Student: An exposed loop on PemK, a bacterial growth inhibitor, carries a proline, with its rigid, nonpolar ring. How does our nanobody meet that part of the target?

The target sequence is MNRGELWTVSGGTDAQKPRPALIIQDDLFAASKSITLLPLTSQLTDAPLLRLTVEPGQLTGLERVSQIMVDKLTTVRRANVGQRMGRVDAKTMVAVEQSLAVFLGLGR

The starting nanobody is QVQLVESGGGLVQPRGSLRLSCAASGFTSSIILMSWYRQAPGKEREMVSTIFISVGFTNYSDSVKGRFTISRDNAKNTVYLHMNSLKPEDTAVYYCNAYSAYNNPWGQGTQVTVSS

Predicted complex (target, then binder):
Amino acid sequence: MNRGELWTVSGGTDAQKPRPALIIQDDLFAASKSITLLPLTSQLTDAPLLRLTVEPGQLTGLERVSQIMVDKLTTVRRANVGQRMGRVDAKTMVAVEQSLAVFLGLGR
Amino acid sequence: QVQLVESGGGLVQPRGSLRLSCAASGFTSSIILMSWYRQAPGKEREMVSTIFISVGFTNYSDSVKGRFTISRDNAKNTVYLHMNSLKPEDTAVYYCNAYSAYNNPWGQGTQVTVSS
């Protein structure tokens, strides 16, 4: 699993269905037992810095318009990462990186 | 600091077109993204469109997708909202906003009125 890919991630509760998530850790850490990611939602919100729209299609493997939740940076066990869905394009990754840097106070 | 000035609003007929401009000044190299919002009377301000300045990644609200296009001219530090197929429900004050390293300014707003 590589940076920029979309994977299904299961919650810790029995009732939670898997959600799409964007892998954001560098590929140098691909063998880690802990995976740092940004979850996606189909519950759209007007927050242009913290909610980045991604279209459904063959590249992403998404069935619905979704948003990357930049403010929900999460680390899960590798065992909770399920199946690869696809990836986002390079333009989207730059927007994610810039938004995350602003959110974390790294600045640019 | 970054400052923003909007222009291009006016009165237009249904199915008409307008181009709004948002000119940025000051430390414009610190701008990460610029957005258009709008506020109709009695309603909350809502996002219309946004653009990430470095790569041109764009977002649109569902209500304007396919009709409005956001674009940039980095040489002029200006972002445009090209509004086509205008409807009476597009009537609002349109505001430009920027996210920068130093401040998140708003313009003063420009009125768009779509008459029947």
């Amino acid at each position: 699993m590589n940076r920029g890919e979309l994977w299904t991630v299961s919650g810790g509760t029995d009732a939670q269905k898997p959600r799409p998530a964007l892998i954001i850790q560098d590929d140098l850490f691909a063998a880690s037992k802990s995976i740092t990611l940004l979850p996606l939602t189909s519950q759209l919100t007007d927050a242009p810095l913290l909610r980045l729209t991604v279209e459904p299609g063959q590249l992403t493997g998404l069935e619905r318009v979704s948003q990357i939740m930049v403010d929900k940076l999460t680390t899960v066990r590798r065992a909770n990462v399920g199946q690869r869905m696809g990836r986002v394009d390079a333009k989207t990754m730059v927007a994610v990186e810039q938004s995350l840097a602003v959110f974390l106070g790294l600045g640019r | 600091q970054v400052q923003l000035v909007e222009s291009g609003g006016g009165l237009v007929q249904p199915r008409g077109s307008l181009r709004l401009s948002c000119a940025a000044s000051g430390f414009t190299s610190s701008i990460i993204l610029m957005s258009w919002y709008r506020q109709a009377p009695g309603k909350e301000r809502e996002m219309v469109s946004t653009i990430f300045i470095s790569v041109g990644f764009t977002n649109y609200s569902d209500s304007v997708k396919g009709r409005f296009t956001i674009s940039r001219d980095n040489a002029k530090n200006t972002v445009y909202l090209h509004m086509n197929s205008l409807k009476p429900e597009d009537t609002a004050v349109y505001y430009c906003n920027a996210y920068s390293a130093y401040n998140n300014p708003w313009g003063q707003g420009t009125q768009v009125t779509v008459s029947s």

Tutor: Numbering sequentially along each chain, that proline is P48, and the binder's T50 rests on it. Nearby, binder residues M47 and L33 meet the target's D46 and L49, while CDR2 reaches a strand and a helix. All structures here are computed, and changes in binding come from a model's assessment of each interface rather than from measurement.

Student: Start with F57->N + Y99->E. The binder's F57 lies against the target's L52, K91, T92 and A95, and its Y99 grazes the target's L49.

Tutor: This mutant is predicted to bind more weakly, with no reliable pose. Polar groups may suit those largely nonpolar contacts poorly, but either swap could be responsible.

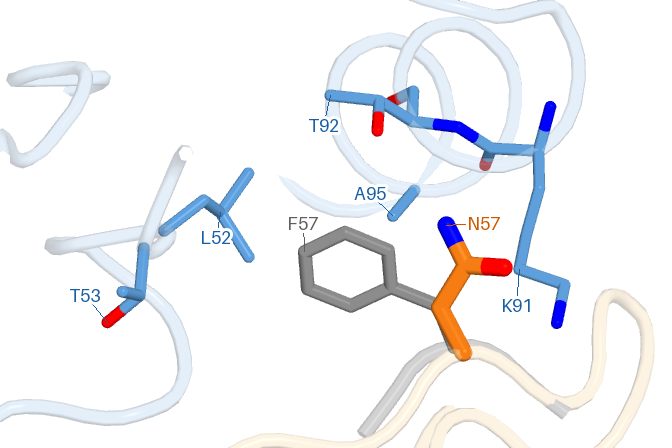
F57->N, overlaid on the parent's pose near target L52, K91, T92 and A95, with the old side chain gray, the new one orange and target residues blue. Here and below, any dashes link polar atoms that lie close in one sampled model; the discussion ignores those that don't recur across predictions.

Student: What about I32->M + F57->L? I32 sits against the target's Q98, and F57 covers that same patch.

Tutor: The pair is computed to be unfavorable. Both positions stay hydrophobic, so shape may matter, though the pose is too uncertain to tell.

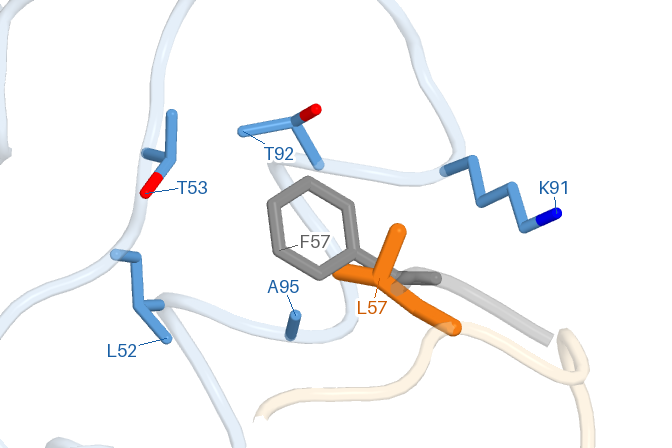
F57->L beside target L52, K91, T92 and A95.

Student: And S30->N + T50->N? S30 has no steady partner, while T50 touches the target's P48.

Tutor: It is less likely to bind, by the model, and has no dependable placement. An amide may be a poorer neighbor for proline than threonine's methyl group.

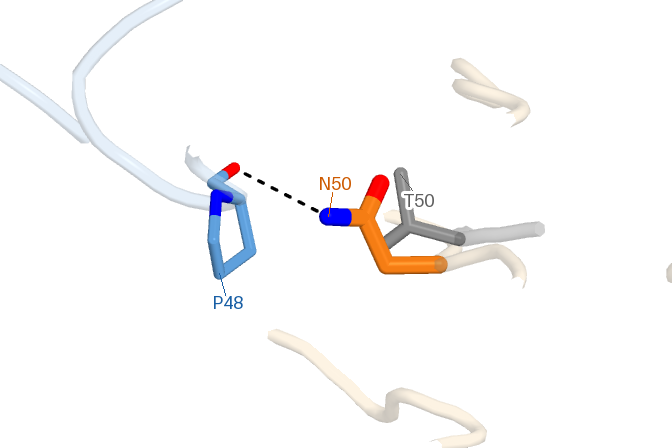
T50->N next to target P48.

Student: Take S35->L + F52->Y. S35 makes no steady contact, and F52 leans on the target's L52 and A95.

Tutor: That is a predicted gain, and it becomes the parent sequence. L35 reaches the target's P48. Y52 keeps the old contacts, adds the target's L49 and hydrogen-bonds to the target's S99. Leucine plausibly shelters the proline while tyrosine's hydroxyl finds a polar partner, but their shares cannot be separated.

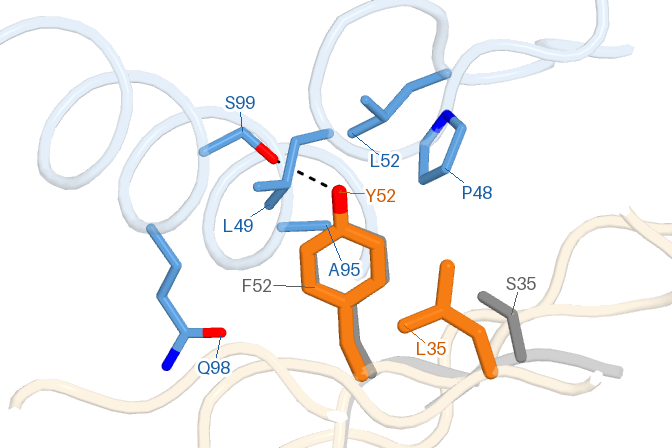
F52->Y + S35->L among target P48, L49, L52, A95 and S99.

Student: How does L35->S + Y102->H fare? L35 now touches the target's P48, and the binder's Y102 has no steady partner.

Tutor: The predicted loss is large, and the pose becomes uncertain. Uncovering the proline is one possible cause.

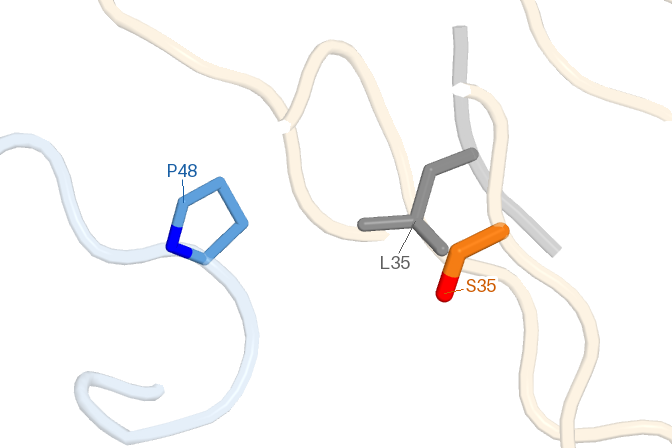
L35->S beside target P48.

Student: Consider I32->L + M34->I. I32 meets the target's Q98, and M34 has no regular target contact.

Tutor: These are predicted to be very damaging, leaving no trustworthy pose. Position 34 usually points into a nanobody's core, so even conservative swaps might shift CDR1.

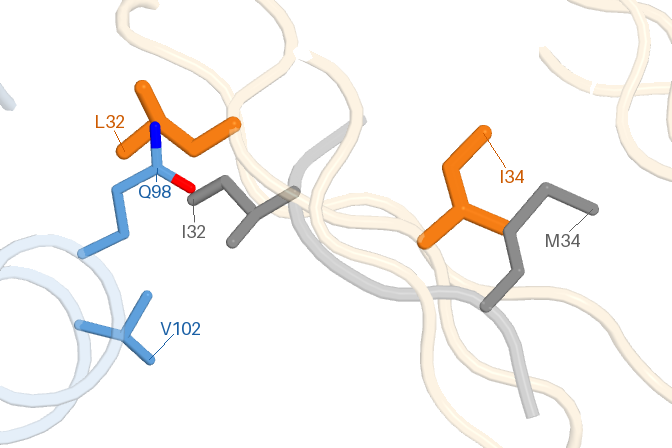
I32->L + M34->I near target Q98 and V102.

Student: What of F57->L alone, replacing the ring against the target's L52, K91, T92 and A95?

Tutor: It is predicted to bind much more tightly, and joins the parent sequence. L57 only brushes those residues, and the binder's N59 stops hydrogen-bonding to the target's T53, while the binder's Y99 gains the target's P48. A smaller side chain may let the nanobody settle differently, though the contacts hardly explain so large an effect. The earlier loss with this swap may reflect M32 or the different parent.

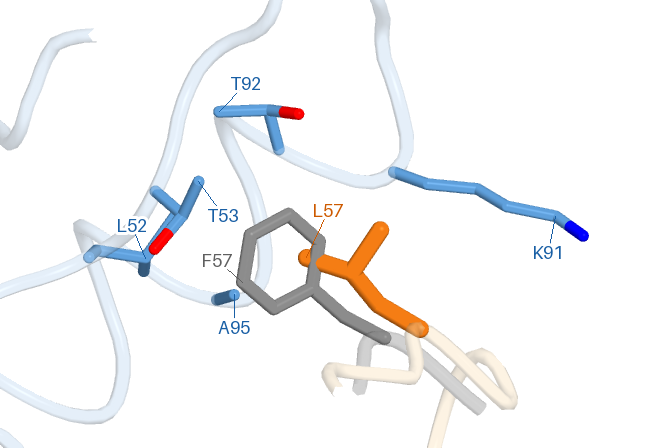
F57->L with target L52, T53, K91, T92 and A95.

Student: Now L35->S + A101->K. L35 covers the target's P48, and A101's backbone hydrogen-bonds to the target's R108.

Tutor: The model sees little change, so the parent sequence stays. K101 keeps the backbone bond. S35 scarcely reaches the proline, and the binder's T50 takes over from Y99 there, perhaps filling in. The binder's Y52 loses the target's L49.

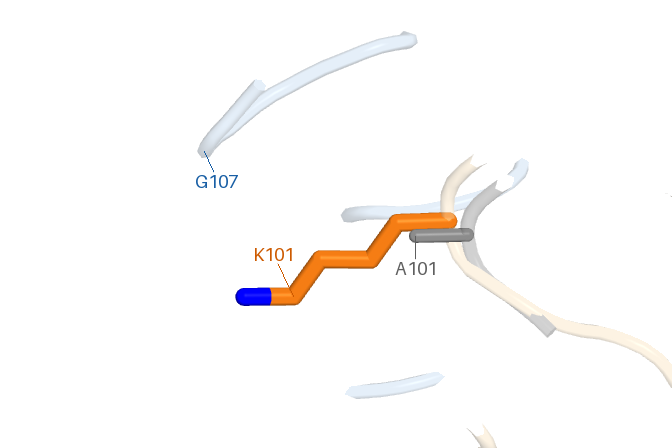
A101->K near target G107.

Student: What happens with I32->S + L33->Y? I32 touches the target's Q98, and L33 its P48 and L49.

Tutor: Binding is far less likely, by the model, and no clear pose emerges. Serine gives up nonpolar surface, and tyrosine may crowd the target's loop. Either could account for it.

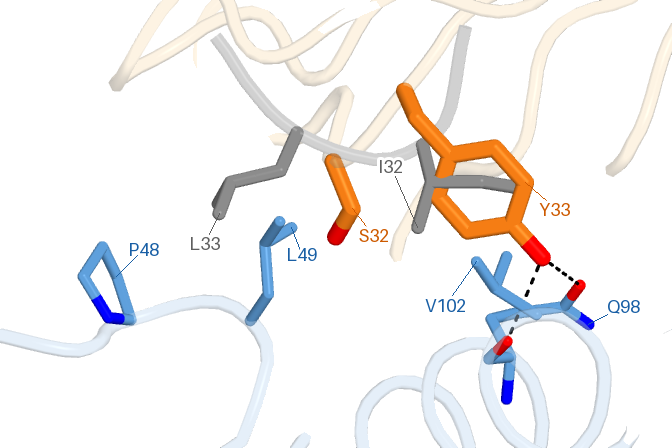
L33->Y + I32->S near target P48, L49, Q98 and V102.

Student: Suppose L35->S comes by itself, changing only the leucine on the target's P48.

Tutor: That is computed to be strongly unfavorable. S35 barely reaches the proline, and the binder's Y52 and Y99 lose the target's L49 and P48, respectively. Regained contacts, from binder T50 to target P48 and binder N59 to target T53, do not make up for it. Leucine's coverage seems important in this parent, and K101 apparently offset its removal earlier.

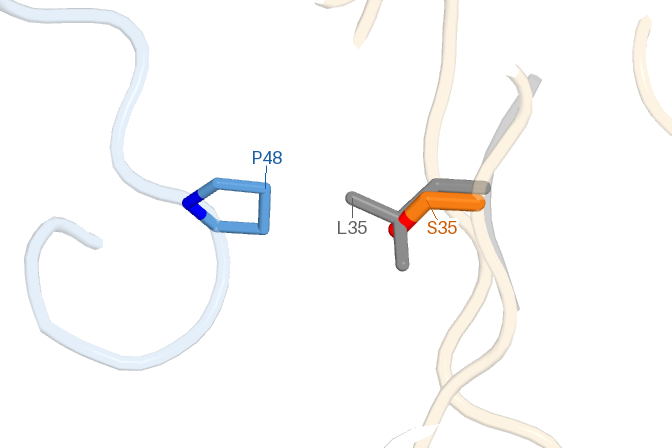
L35->S facing target P48.

Student: How about S54->L + Y99->I? S54 hydrogen-bonds to the target's Q98, and Y99 lies on its P48 and L49.

Tutor: This mutant is predicted to bind far more weakly. L54 touches the glutamine but its side chain cannot hydrogen-bond, and I99 retains only the leucine contact. The lost bond is a reasonable suspect, as is the lost ring.

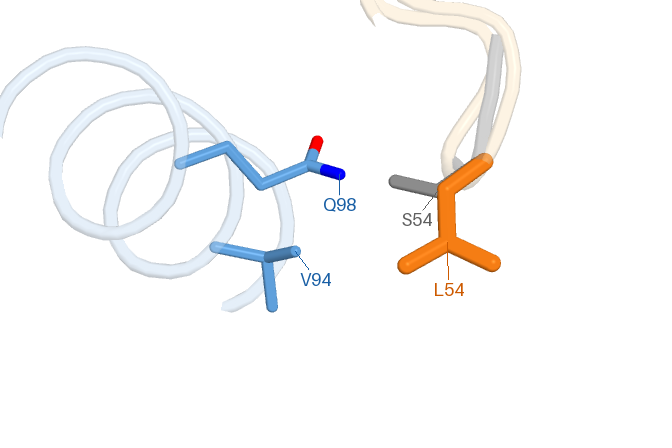
S54->L beside target V94 and Q98.

Student: And I32->V, shortening the side chain against the target's Q98?

Tutor: It is predicted to be tolerated, without gain, and is not kept. V32 touches the target's Q98 and V102, while the binder's Y52 and Y99 slip off the target's L49 and P48. Valine preserves isoleucine's branching near the backbone, which may explain the fit.

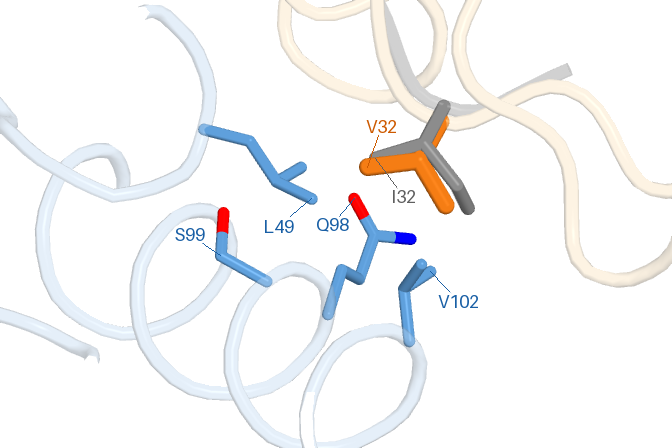
I32->V near target Q98 and V102.

Student: What does Y102->H do alone, given that this tyrosine has no steady partner?

Tutor: Predicted binding is about the same, and the parent sequence stands. H102 finds no steady partner either. This points toward L35->S as the cause of their earlier joint loss, although the parent differed.

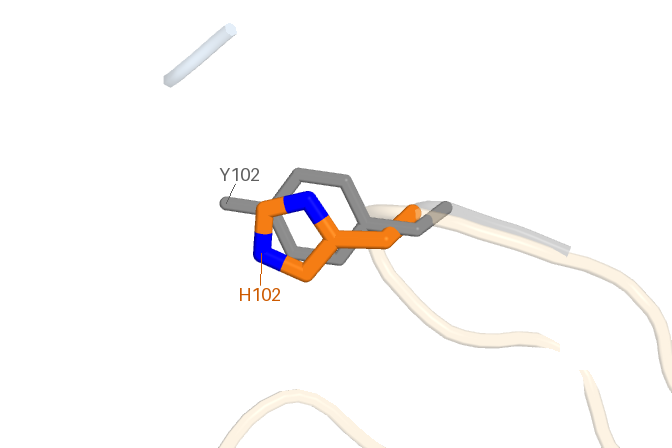
Y102->H, with no target residue close enough to draw.

Student: Try Y99->F + S100->T. Y99 meets the target's P48 and L49, and S100 grazes its V102.

Tutor: The pair is computed to be neutral and is not carried forward. F99 keeps the leucine contact, T100 still grazes the valine, and the binder's T50 and Y102 pick up the target's P48 and R108. The hydroxyl at binder position 99 appears dispensable.

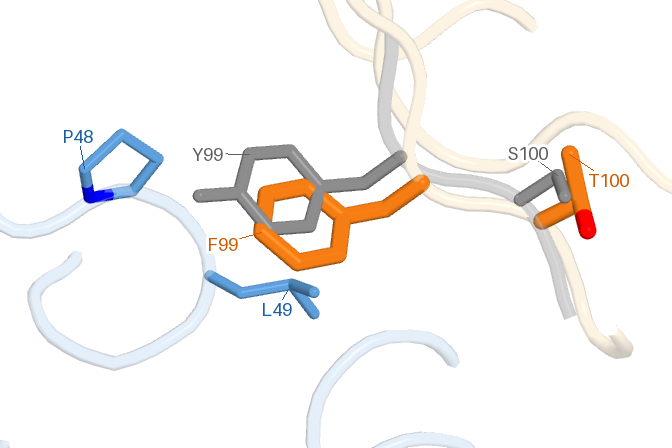
Y99->F + S100->T near target P48 and L49.

Student: What about Y52->F + S54->Y? Y52 touches the target's L49, L52 and A95 and hydrogen-bonds to its S99, while S54 bonds to its Q98.

Tutor: The model predicts a steep loss and cannot place the mutant confidently. Phenylalanine lacks the bonding hydroxyl, and tyrosine may be too bulky to replace serine, so both links to the helix are at risk.

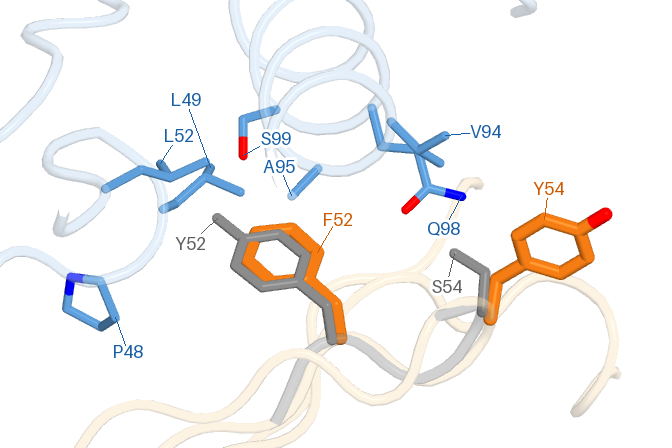
Y52->F + S54->Y among target L49, L52, A95, Q98 and S99.

Student: Consider I32->Y + Y99->W. I32 rests on the target's Q98, and Y99 on its P48 and L49.

Tutor: They are predicted to be severely damaging, with no settled pose. Both add bulk, so crowding at either position is plausible.

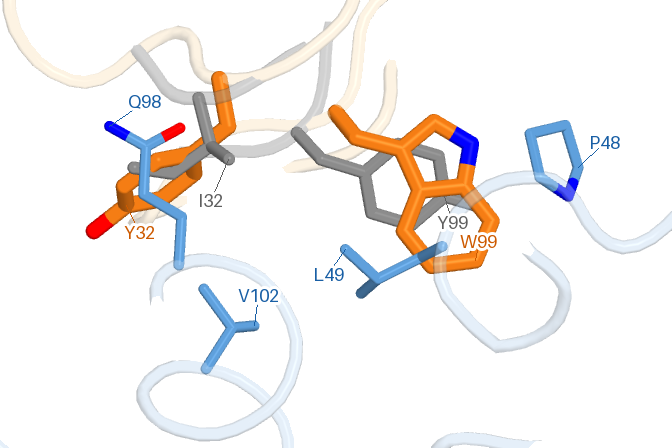
I32->Y + Y99->W near target P48, L49, Q98 and V102.

Student: And I32->V + A101->K? I32 contacts the target's Q98, and A101 bonds through its backbone to the target's R108.

Tutor: This combination is predicted to be advantageous and becomes the parent sequence. V32 adds the target's V102, K101 keeps the backbone bond, and the binder's Y102 now lies against the target's R108. The binder's Y52 and Y99 give up the target's L49 and P48. Since valine alone is neutral, lysine probably contributes, perhaps by repositioning CDR3, but it is never tested alone.

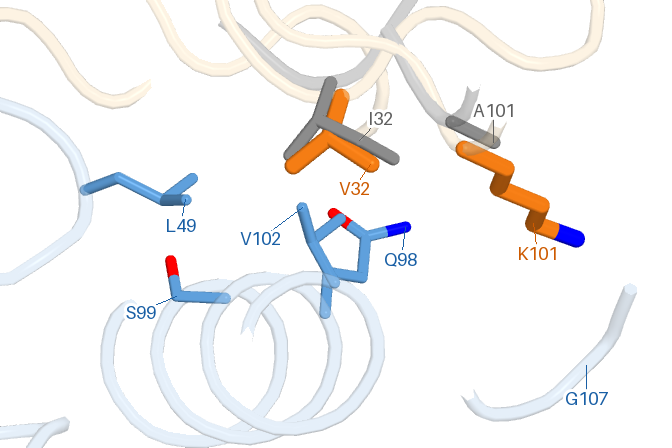
I32->V + A101->K near target Q98, V102 and G107.

Student: How does L35->S + Y102->H fare in this parent, where L35 touches the target's P48 and Y102 its R108?

Tutor: It is predicted to be tolerated, with no improvement, so it is not kept. H102 stays against the arginine. S35 hardly touches the proline, but the binder's Y37 and M47 now do, which may compensate. Both mutants that tolerate this serine swap carry K101.

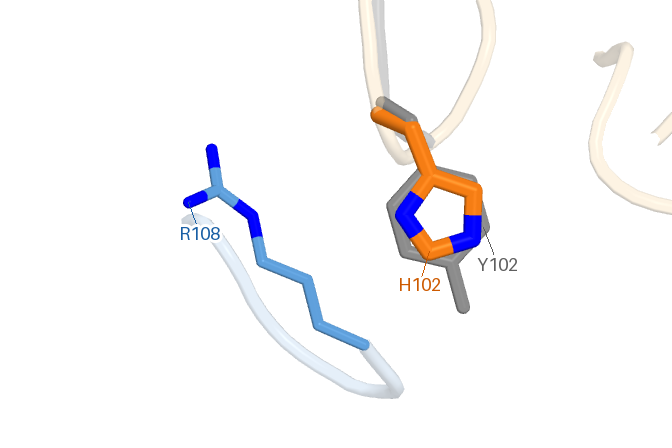
Y102->H beside target R108.

Student: Which design comes out best overall?

Tutor: The one carrying I32->V + S35->L + F52->Y + F57->L + A101->K. It has a confidently modelled interface and is predicted to bind much more tightly than the start.

Its sequence is QVQLVESGGGLVQPRGSLRLSCAASGFTSSIVLMLWYRQAPGKEREMVSTIYISVGLTNYSDSVKGRFTISRDNAKNTVYLHMNSLKPEDTAVYYCNAYSKYNNPWGQGTQVTVSS

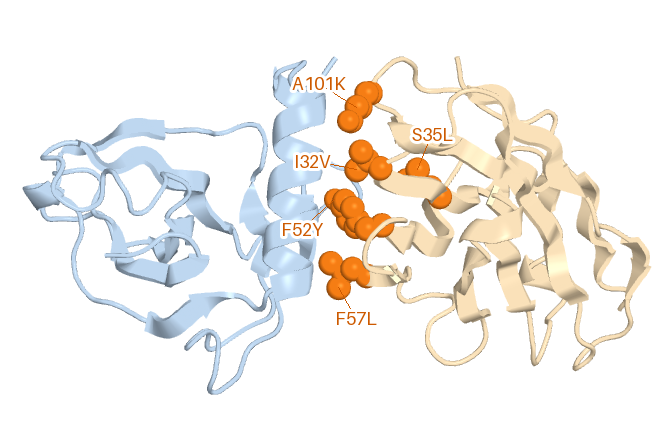
The final complex, with the target pale blue, the binder pale orange and the changed side chains as orange spheres.

Student: So what does this target want from a binder?

Tutor: The predictions favor nonpolar cover for the target's P48 and L49, from leucines at binder positions 33 and 35 and a tyrosine or phenylalanine at 99. Along the helix, they favor the binder's Y52 and S54 hydrogen-bonding to the target's S99 and Q98, with a compact branched residue at binder position 32 and V55 against the target's K91 and V94. Leucine is preferred to phenylalanine at binder position 57. At the target's R108, the favored arrangement is a backbone bond from K101 and a ring at binder position 102.

They argue against serine at binder position 35 unless K101 is present. Extra bulk at binder positions 32, 33, 54 or 99 also looks risky, although that evidence comes entirely from paired swaps.